Reading a nanobody interface on phosphopantetheine adenylyltransferase

A glutamate on a helix, met by both a tyrosine and an arginine from the binder, is the landmark of this site. It belongs to the target, phosphopantetheine adenylyltransferase from Symbiobacterium thermophilum, and the binder is a nanobody. All structures and binding outcomes here come from computational prediction, not measurement.

Target sequence: MIKAVCPGSFDPVTLGHLDIIERAARTFDEVVVAVLTNPRKEPLFTVEERLEMLREATKHIPNVSVAAADGLLVDFARQQGCRVIVKGLRPIQDFEYEWQMGAVNRQLDGNIETCFLMSRIEYAHLSSSIVRELAYFGRPTEGLVPPFTARRLREKFAKTQP

Starting nanobody: QVQLQESGGGLVQAGGSLRLSCAASGTLVGIDSTGWYRQAPGKERELVASIYSFGLTLYADSVKGRFTISRDNAKNTVYLQMNSLKPEDTAVYYCAVRKMVDLFFDDDYDYWGQGTQVTVSS

Modelled complex:
């Protein structure tokens, strides 16, 4: 049995994230989607809001669970019994930075490997950042995020619309 | 890792036009967007326009229809064409790039230029 963790801020979850989570769920026996805080950014959604959106987006995948994680990713992974960290990889991404982070994680816990799944071409440019900016400017997000998430984005900005 | 040089600011009369340039150099792999921000005295910095690596452009309502953001990939330069300028557009204008590092953490770096002054006289 190989259990993997898909870590991220998921602020919010996008169809690009969901694609990687689904493929991880087909590749590994169990997958934990772990919500972590990005210390460099103020989140749009609370941890609880992000968990709710992730649970809704993954309710059709029986071997996926969703959790909030504190502290170092490798410690969370060990606590969950995960041996693999799964990330998506896009063409425009700075892969050298990702390699360095994977190497640091392996040095902190040599039993944990980082695995990259190539993002599908139609999601190559999709990120939570662009989704948040589209929603901020009143642009539709349907087709970029799960339907429940699109509704939550509209609700989040409804009070700021003129 | 990314150096940004703004140019094209100055003094202009209301109704006039300016074109700002933001030239990027250094390690440019991973840049997914470039934005123009402005900060008037005593006000918070605000996003005015963005252009993404795949060509999408977004504008603040206050400048829509008057400002145009564009990119010359051969020169690694992003432009902000500002038409029908108003005294309210007076501010220091900064360009910033977002460099995507980690898709799942939404981990990105903002690199900022030094700013260029735009002053619109009435």
């Amino acid at each position: 049995m190989i259990k993997a963790v898909c870590p991220g801020s998921f602020d919010p979850v996008t169809l690009g994230h969901l694609d990687i989570i689904e493929r991880a769920a087909r590749t590994f026996d169990e997958v934990v989607v772990a919500v972590l805080t990005n210390p460099r950014k103020e989140p749009l959604f609370t941890v609880e809001e992000r968990l709710e959106m992730l649970r809704e987006a993954t309710k059709h995948i029986p071997n996926v669970s969703v959790a909030a994680a504190d502290g170092l990713l490798v410690d969370f992974a060990r606590q969950q019994g995960c041996r693999v960290i799964v990330k998506g990889l896009r063409p425009i991404q700075d892969f050298e930075y990702e390699w360095q982070m994977g190497a640091v994680n392996r040095q902190l816990d040599g039993n944990i490997e980082t695995c990259f799944l190539m993002s599908r071409i139609e999601y190559a440019h999709l990120s939570s950042s662009i989704v948040r900016e589209l929603a901020y400017f009143g642009r539709p997000t349907e087709g970029l995020v799960p339907p429940f998430t699109a509704r939550r984005l509209r609700e989040k900005f409804a009070k700021t619309q003129p | 890792q990314v150096q940004l040089q703004e140019s094209g600011g100055g003094l202009v009369q209301a109704g006039g036009s300016l074109r700002l340039s933001c030239a990027a150099s250094g390690t440019l792999v991973g840049i997914d967007s470039t934005g123009w921000y402005r900060q008037a005295p005593g006000k918070e910095r605000e996003l005015v326009a963005s252009i993404y690596s795949f060509g999408l452009t977004l504008y603040a309502d206050s400048v829509k229809g008057r400002f145009t953001i564009s990119r010359d990939n051969a020169k690694n330069t992003v432009y902000l064409q500002m038409n029908s300028l108003k005294p309210e557009d007076t501010a220091v204008y900064y360009c910033a790039v977002r460099k995507m590092v980690d898709l799942f953490f939404d981990d990105d770096y903002d690199y900022w230029g030094q700013g260029t002054q735009v002053t619109v006289s009435s």

Numbering runs sequentially along each chain, without an antibody scheme. The glutamate is the target's E133, on a helix that the binder's CDR2 lies against. CDR3 reaches into a pocket lined by the target's P7, F10, H17 and I20. Mutations always refer to the binder, and each mutant is built on and compared with the reference, the best design so far.

K99W replaces a CDR3 lysine that forms a salt bridge with the target's D94. Predicted binding is unchanged, and the starting design remains the reference. The tryptophan finds no steady partner, which suggests that this salt bridge is dispensable.

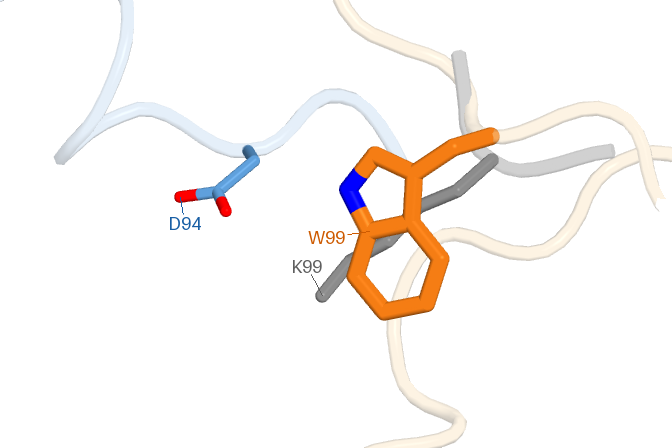
K99W near the target's D94, with the old side chain gray, the new one orange and target residues blue. Throughout, dashed lines are the polar contacts of just the one model drawn; some don't hold up in repeat predictions, and the text doesn't count them.

L56Q/D102Y/D106N/D107W changes a CDR2 leucine that grazes the target's L134 and R139, along with CDR3 aspartates paired with the target's K87 (from 102), K41 and R132 (from 106), and R40 (from 107). The mutant scores far below the reference and is dropped. Its pose is too uncertain to interpret. Losing so much negative charge against basic partners could be responsible, as could the added bulk.

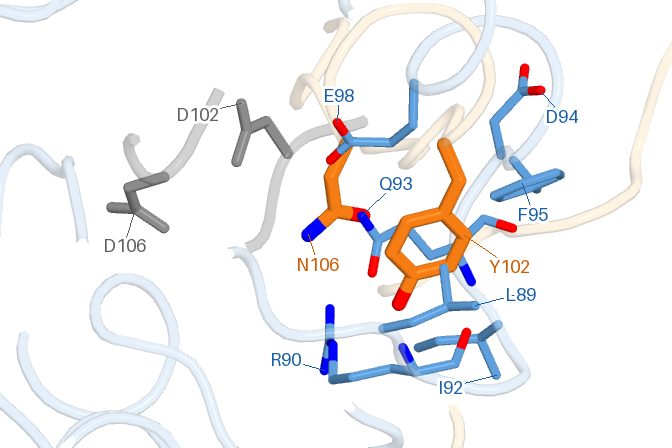
D106N and D102Y laid onto the earlier design's pose, with target residues including R90, D94 and E98.

R98Q/F105T removes a CDR3 salt bridge to the target's E133 and a ring lying against its P7, G8 and L36. The pair is predicted to be tolerated, without displacing the reference. The glutamine hydrogen-bonds to the target's S129 and E133, so a neutral donor may substitute for the charge. The threonine keeps backbone bonding to the target's S9.

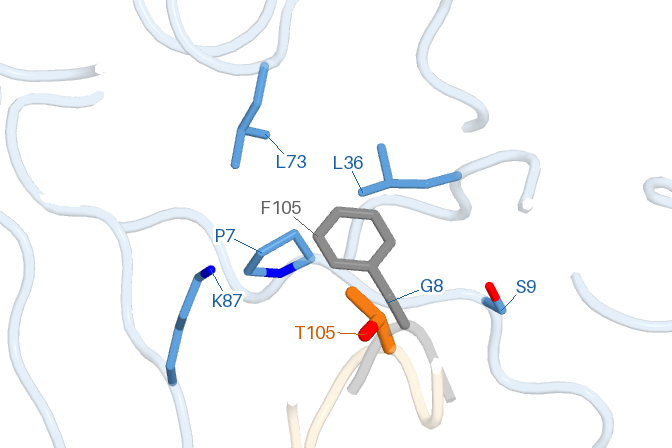
F105T with target residues including P7, G8, S9 and L36.

D110E lengthens a CDR3 acid that has no steady target contact. The predicted effect is neutral, and the mutation is not kept. The glutamate makes no lasting contact either, which probably explains the indifference.

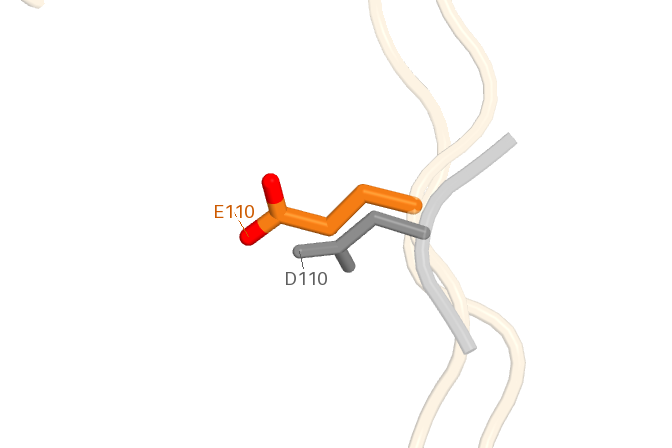
D110E, with no target residue close enough to draw.

Y59R replaces a CDR2 tyrosine that only brushes the target's F137. It is predicted to strengthen binding and joins the reference. The arginine is just as peripheral. Nearby, the binder's L47 and A60 gain contact with the target's E133 and F137, but those shifts also appear with K99W, so the contacts do not explain the gain.

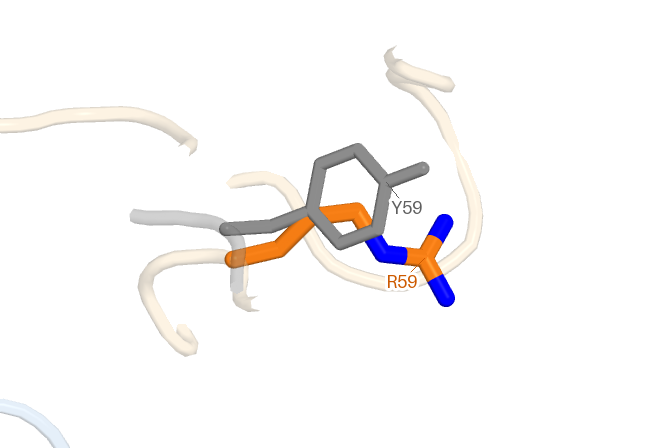
Y59R, with no target residue in drawing range.

L58I/D102I/L103V/D106N alters a CDR2 leucine resting on the target's L134 and F137, a CDR3 leucine against its G88 and R90, and the aspartates paired with its K87 and R132. The predicted effect is strongly negative, and the reference stands. No reliable pose emerges. Like the earlier four-mutation design, this one combines D106N with a large uncharged residue at 102. Both are suspects, though neither is isolated.

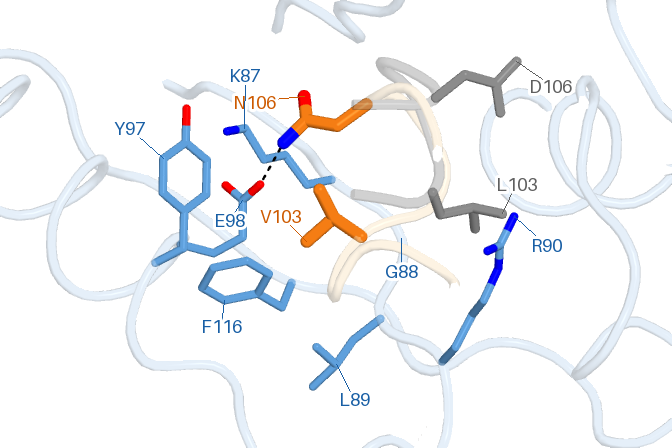
L103V and D106N, with target residues including K87, G88 and R90.

G30N/D32E changes CDR1, where the glycine skims the target's Q93 and the aspartate has no steady partner. Predicted binding is improved, and both mutations carry forward. N30 hydrogen-bonds to the target's E98 and the backbone of its D94, while E32 reaches its S127. Longer polar side chains plausibly bridge gaps here, although the binder's D102 loses its salt bridge to the target's K87.

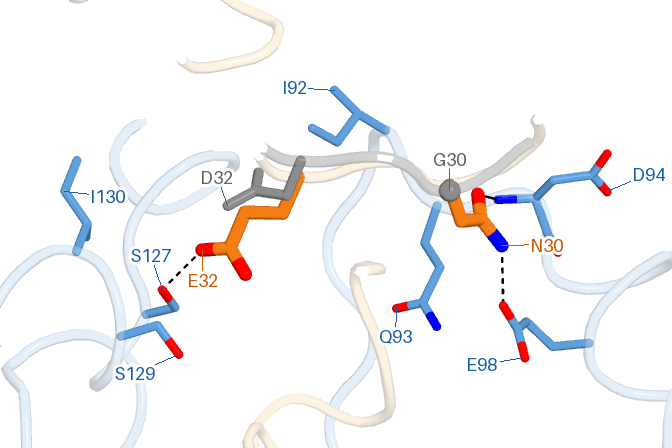
G30N and D32E, with target residues including D94, E98 and S127.

D102G/D107S removes one CDR3 aspartate that touches the target's K87 and G88 and another that hydrogen-bonds to its N38. The mutant scores level with the reference and is set aside. The glycine backbone bonds to the target's R90, while the serine has no steady contact. Neither acid appears essential in this setting.

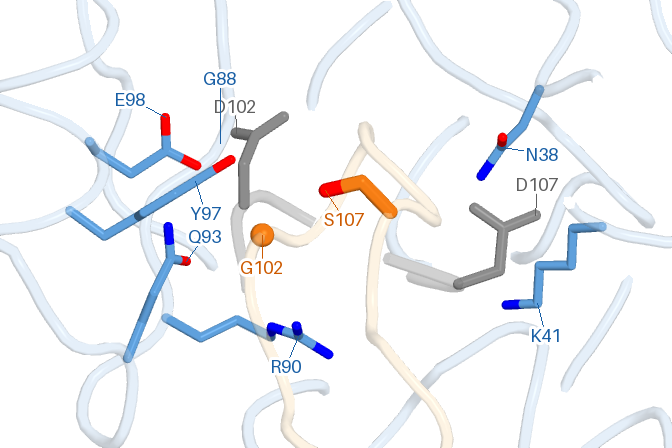
D102G and D107S, with target residues including N38, G88 and R90.

R98Y/D110T changes the arginine that pairs with the target's E133 and lies near its K41 and R132, plus the contact-free aspartate. The combination is predicted to be severely damaging and is discarded. The tyrosine hardly reaches the target's E133, and the threonine has no steady partner. Since glutamine is tolerated at 98, a poorly fitting ring seems likelier than lost charge, but D110T cannot be cleared.

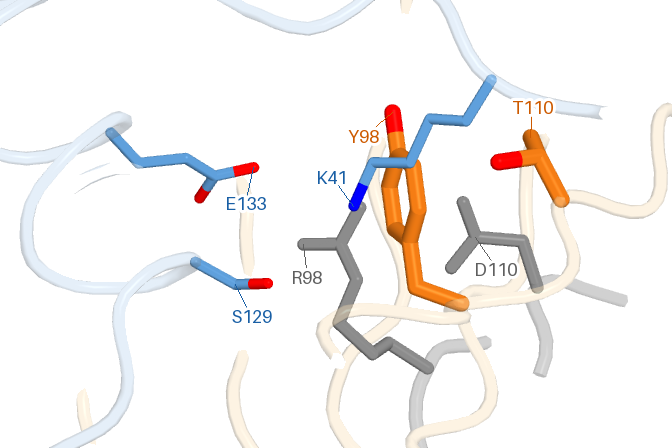
R98Y and D110T, with the target's K41, S129 and E133.

R98K gives a different positive side chain to the same position, where arginine contacts the target's S129 and E133. Predicted binding holds steady, and arginine stays. The lysine makes only glancing contact with either residue, so a flexible polar side chain seems to matter more than a firm salt bridge.

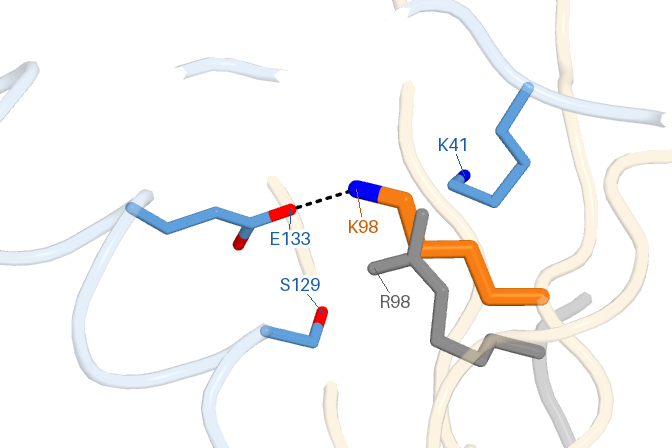
R98K, with the target's K41, S129 and E133.

Y52W/D102E/F105E/D107S changes the CDR2 tyrosine touching the target's I130 and E133, together with CDR3 residues against its K87 and G88 (102), P7, G8 and L36 (105), and N38 (107). The set is predicted to be advantageous and becomes the reference. W52 spreads across the target's S129, I130 and E133 while retaining the hydrogen bond to E133. E102 extends to the target's E98, despite their like charges, the S107 backbone bonds to its S129, and E105 has no steady partner. The binder's E32 also gains a salt bridge to the target's R90. Broader helix coverage by tryptophan is a plausible contributor, but the credit cannot be divided.

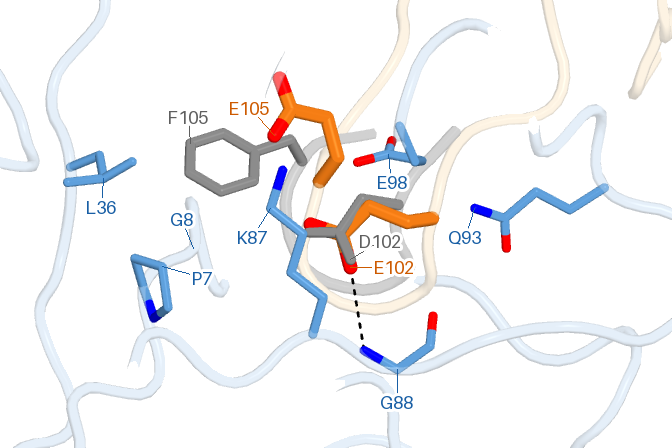
D102E and F105E, with target residues including P7, L36, K87 and E98.

R59Y restores tyrosine in place of an arginine at the fringe of the target's F137 and R139. The predicted effect is negligible, so R59 remains. The tyrosine again only brushes the target's F137. Arginine's earlier advantage may depend on its background, or may not be robust.

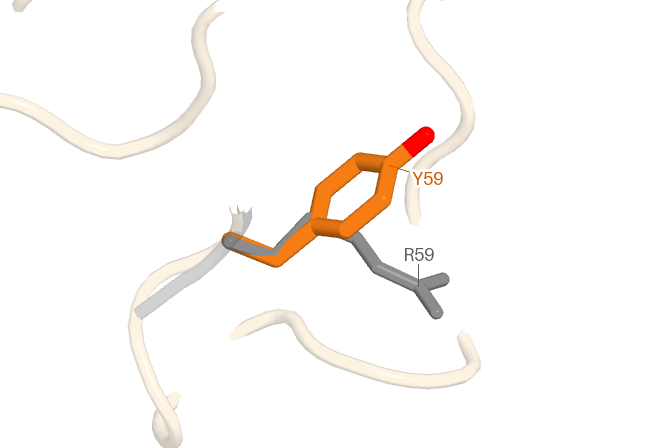
R59Y, with no target residue near enough to draw.

M100I/V101R changes a CDR3 methionine against the target's R90 and I92, and a valine whose backbone bonds to that R90. The mutant scores about the same as the reference and is not adopted. The isoleucine adds contact with the target's Q93, and the arginine pairs with its D94 and touches its Y97. However, the binder's F104 loses its backbone bond to the target's S9, so gains and losses may cancel.

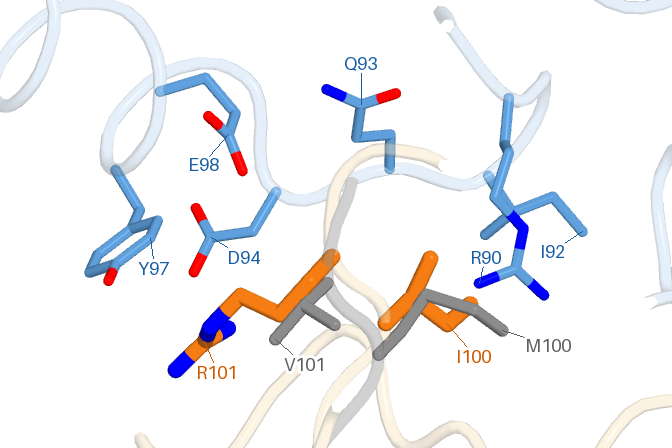
M100I and V101R, with target residues including R90, I92, D94 and Y97.

M100I alone replaces that methionine beside the target's R90 and I92. It is predicted to be tolerated, leaving the reference as it is. The isoleucine trades the target's R90 for Q93 and keeps I92, suggesting that either hydrophobic side chain can cover this loop.

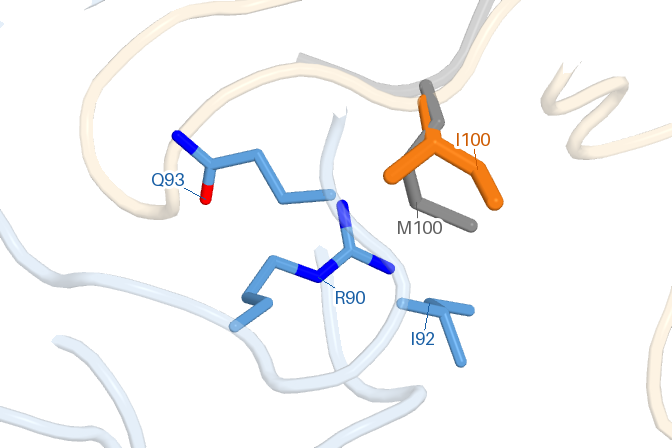
M100I, with the target's R90, I92 and Q93.

L56I/E102S/F104M/S107G changes residues touching the target's I130 (56), K87, G88 and E98 (102), and S129 (107), along with the phenylalanine filling the pocket. Predicted binding is unchanged, and none of the mutations is kept. Within the pocket, methionine touches only the target's P7 and K87. The isoleucine loosens from the target's I130, while glycine preserves the backbone bond to its S129. Serine replaces a like-charge encounter with a hydrogen bond to the target's E98, which might offset the lost packing.

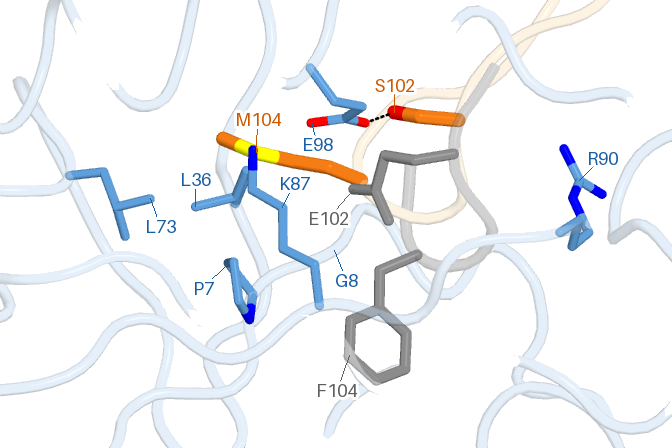
F104M and E102S, with target residues including P7, K87 and E98.

E32D/M100I/V101R/E102G shortens the acid held by the target's R90 and S127, changes the residues along its R90 and I92, and removes the glutamate beside its K87 and E98. The predicted effect is neutral, and the reference is retained. D32 and G102 make only faint contacts, I100 touches the target's I92 and Q93, and R101 keeps the backbone bond to its R90. Relief of repulsion from the target's E98 could balance the losses, but the contacts do not settle this.

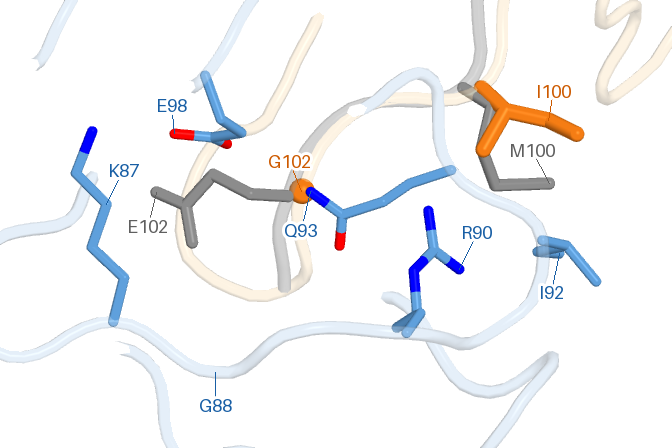
E102G and M100I, with target residues including K87, R90, I92 and E98.

The best design overall carries G30N/D32E/Y52W/Y59R/D102E/F105E/D107S. It scores far above the starting nanobody, and its interface is predicted with confidence.

Final nanobody: QVQLQESGGGLVQAGGSLRLSCAASGTLVNIESTGWYRQAPGKERELVASIWSFGLTLRADSVKGRFTISRDNAKNTVYLQMNSLKPEDTAVYYCAVRKMVELFEDSDYDYWGQGTQVTVSS

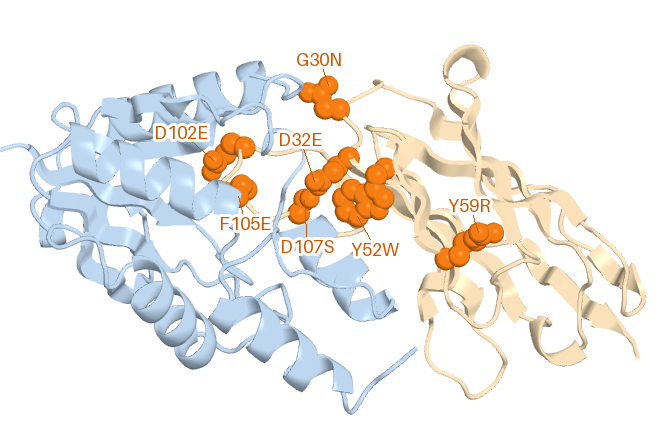
The final complex, with the target pale blue, the binder pale orange and side chains that differ from the start as orange spheres.

The predictions favor a binder that covers the target's helix from S129 to F137 with aromatic and aliphatic side chains, here W52, F54, L47 and L58, while offering hydrogen bonds to the target's E133. The binder's L103 and F104 fill the pocket with hydrophobic groups, although methionine at 104 is tolerated alongside other mutations. In CDR1, the favored pairing is asparagine at 30, beside the target's D94, and glutamate at 32, reaching its R90 and S127.

Binder position 98 suits a flexible polar side chain, 100 a hydrophobic one, and 102 a small or acidic one. Acids at 106 and 108 complement the target's R132, whereas 99, 105 and 110 show some freedom. The predictions argue for avoiding a ring at 98, a large hydrophobic residue at 102 and loss of the charge at 106, though each warning comes from mutants with several mutations at once.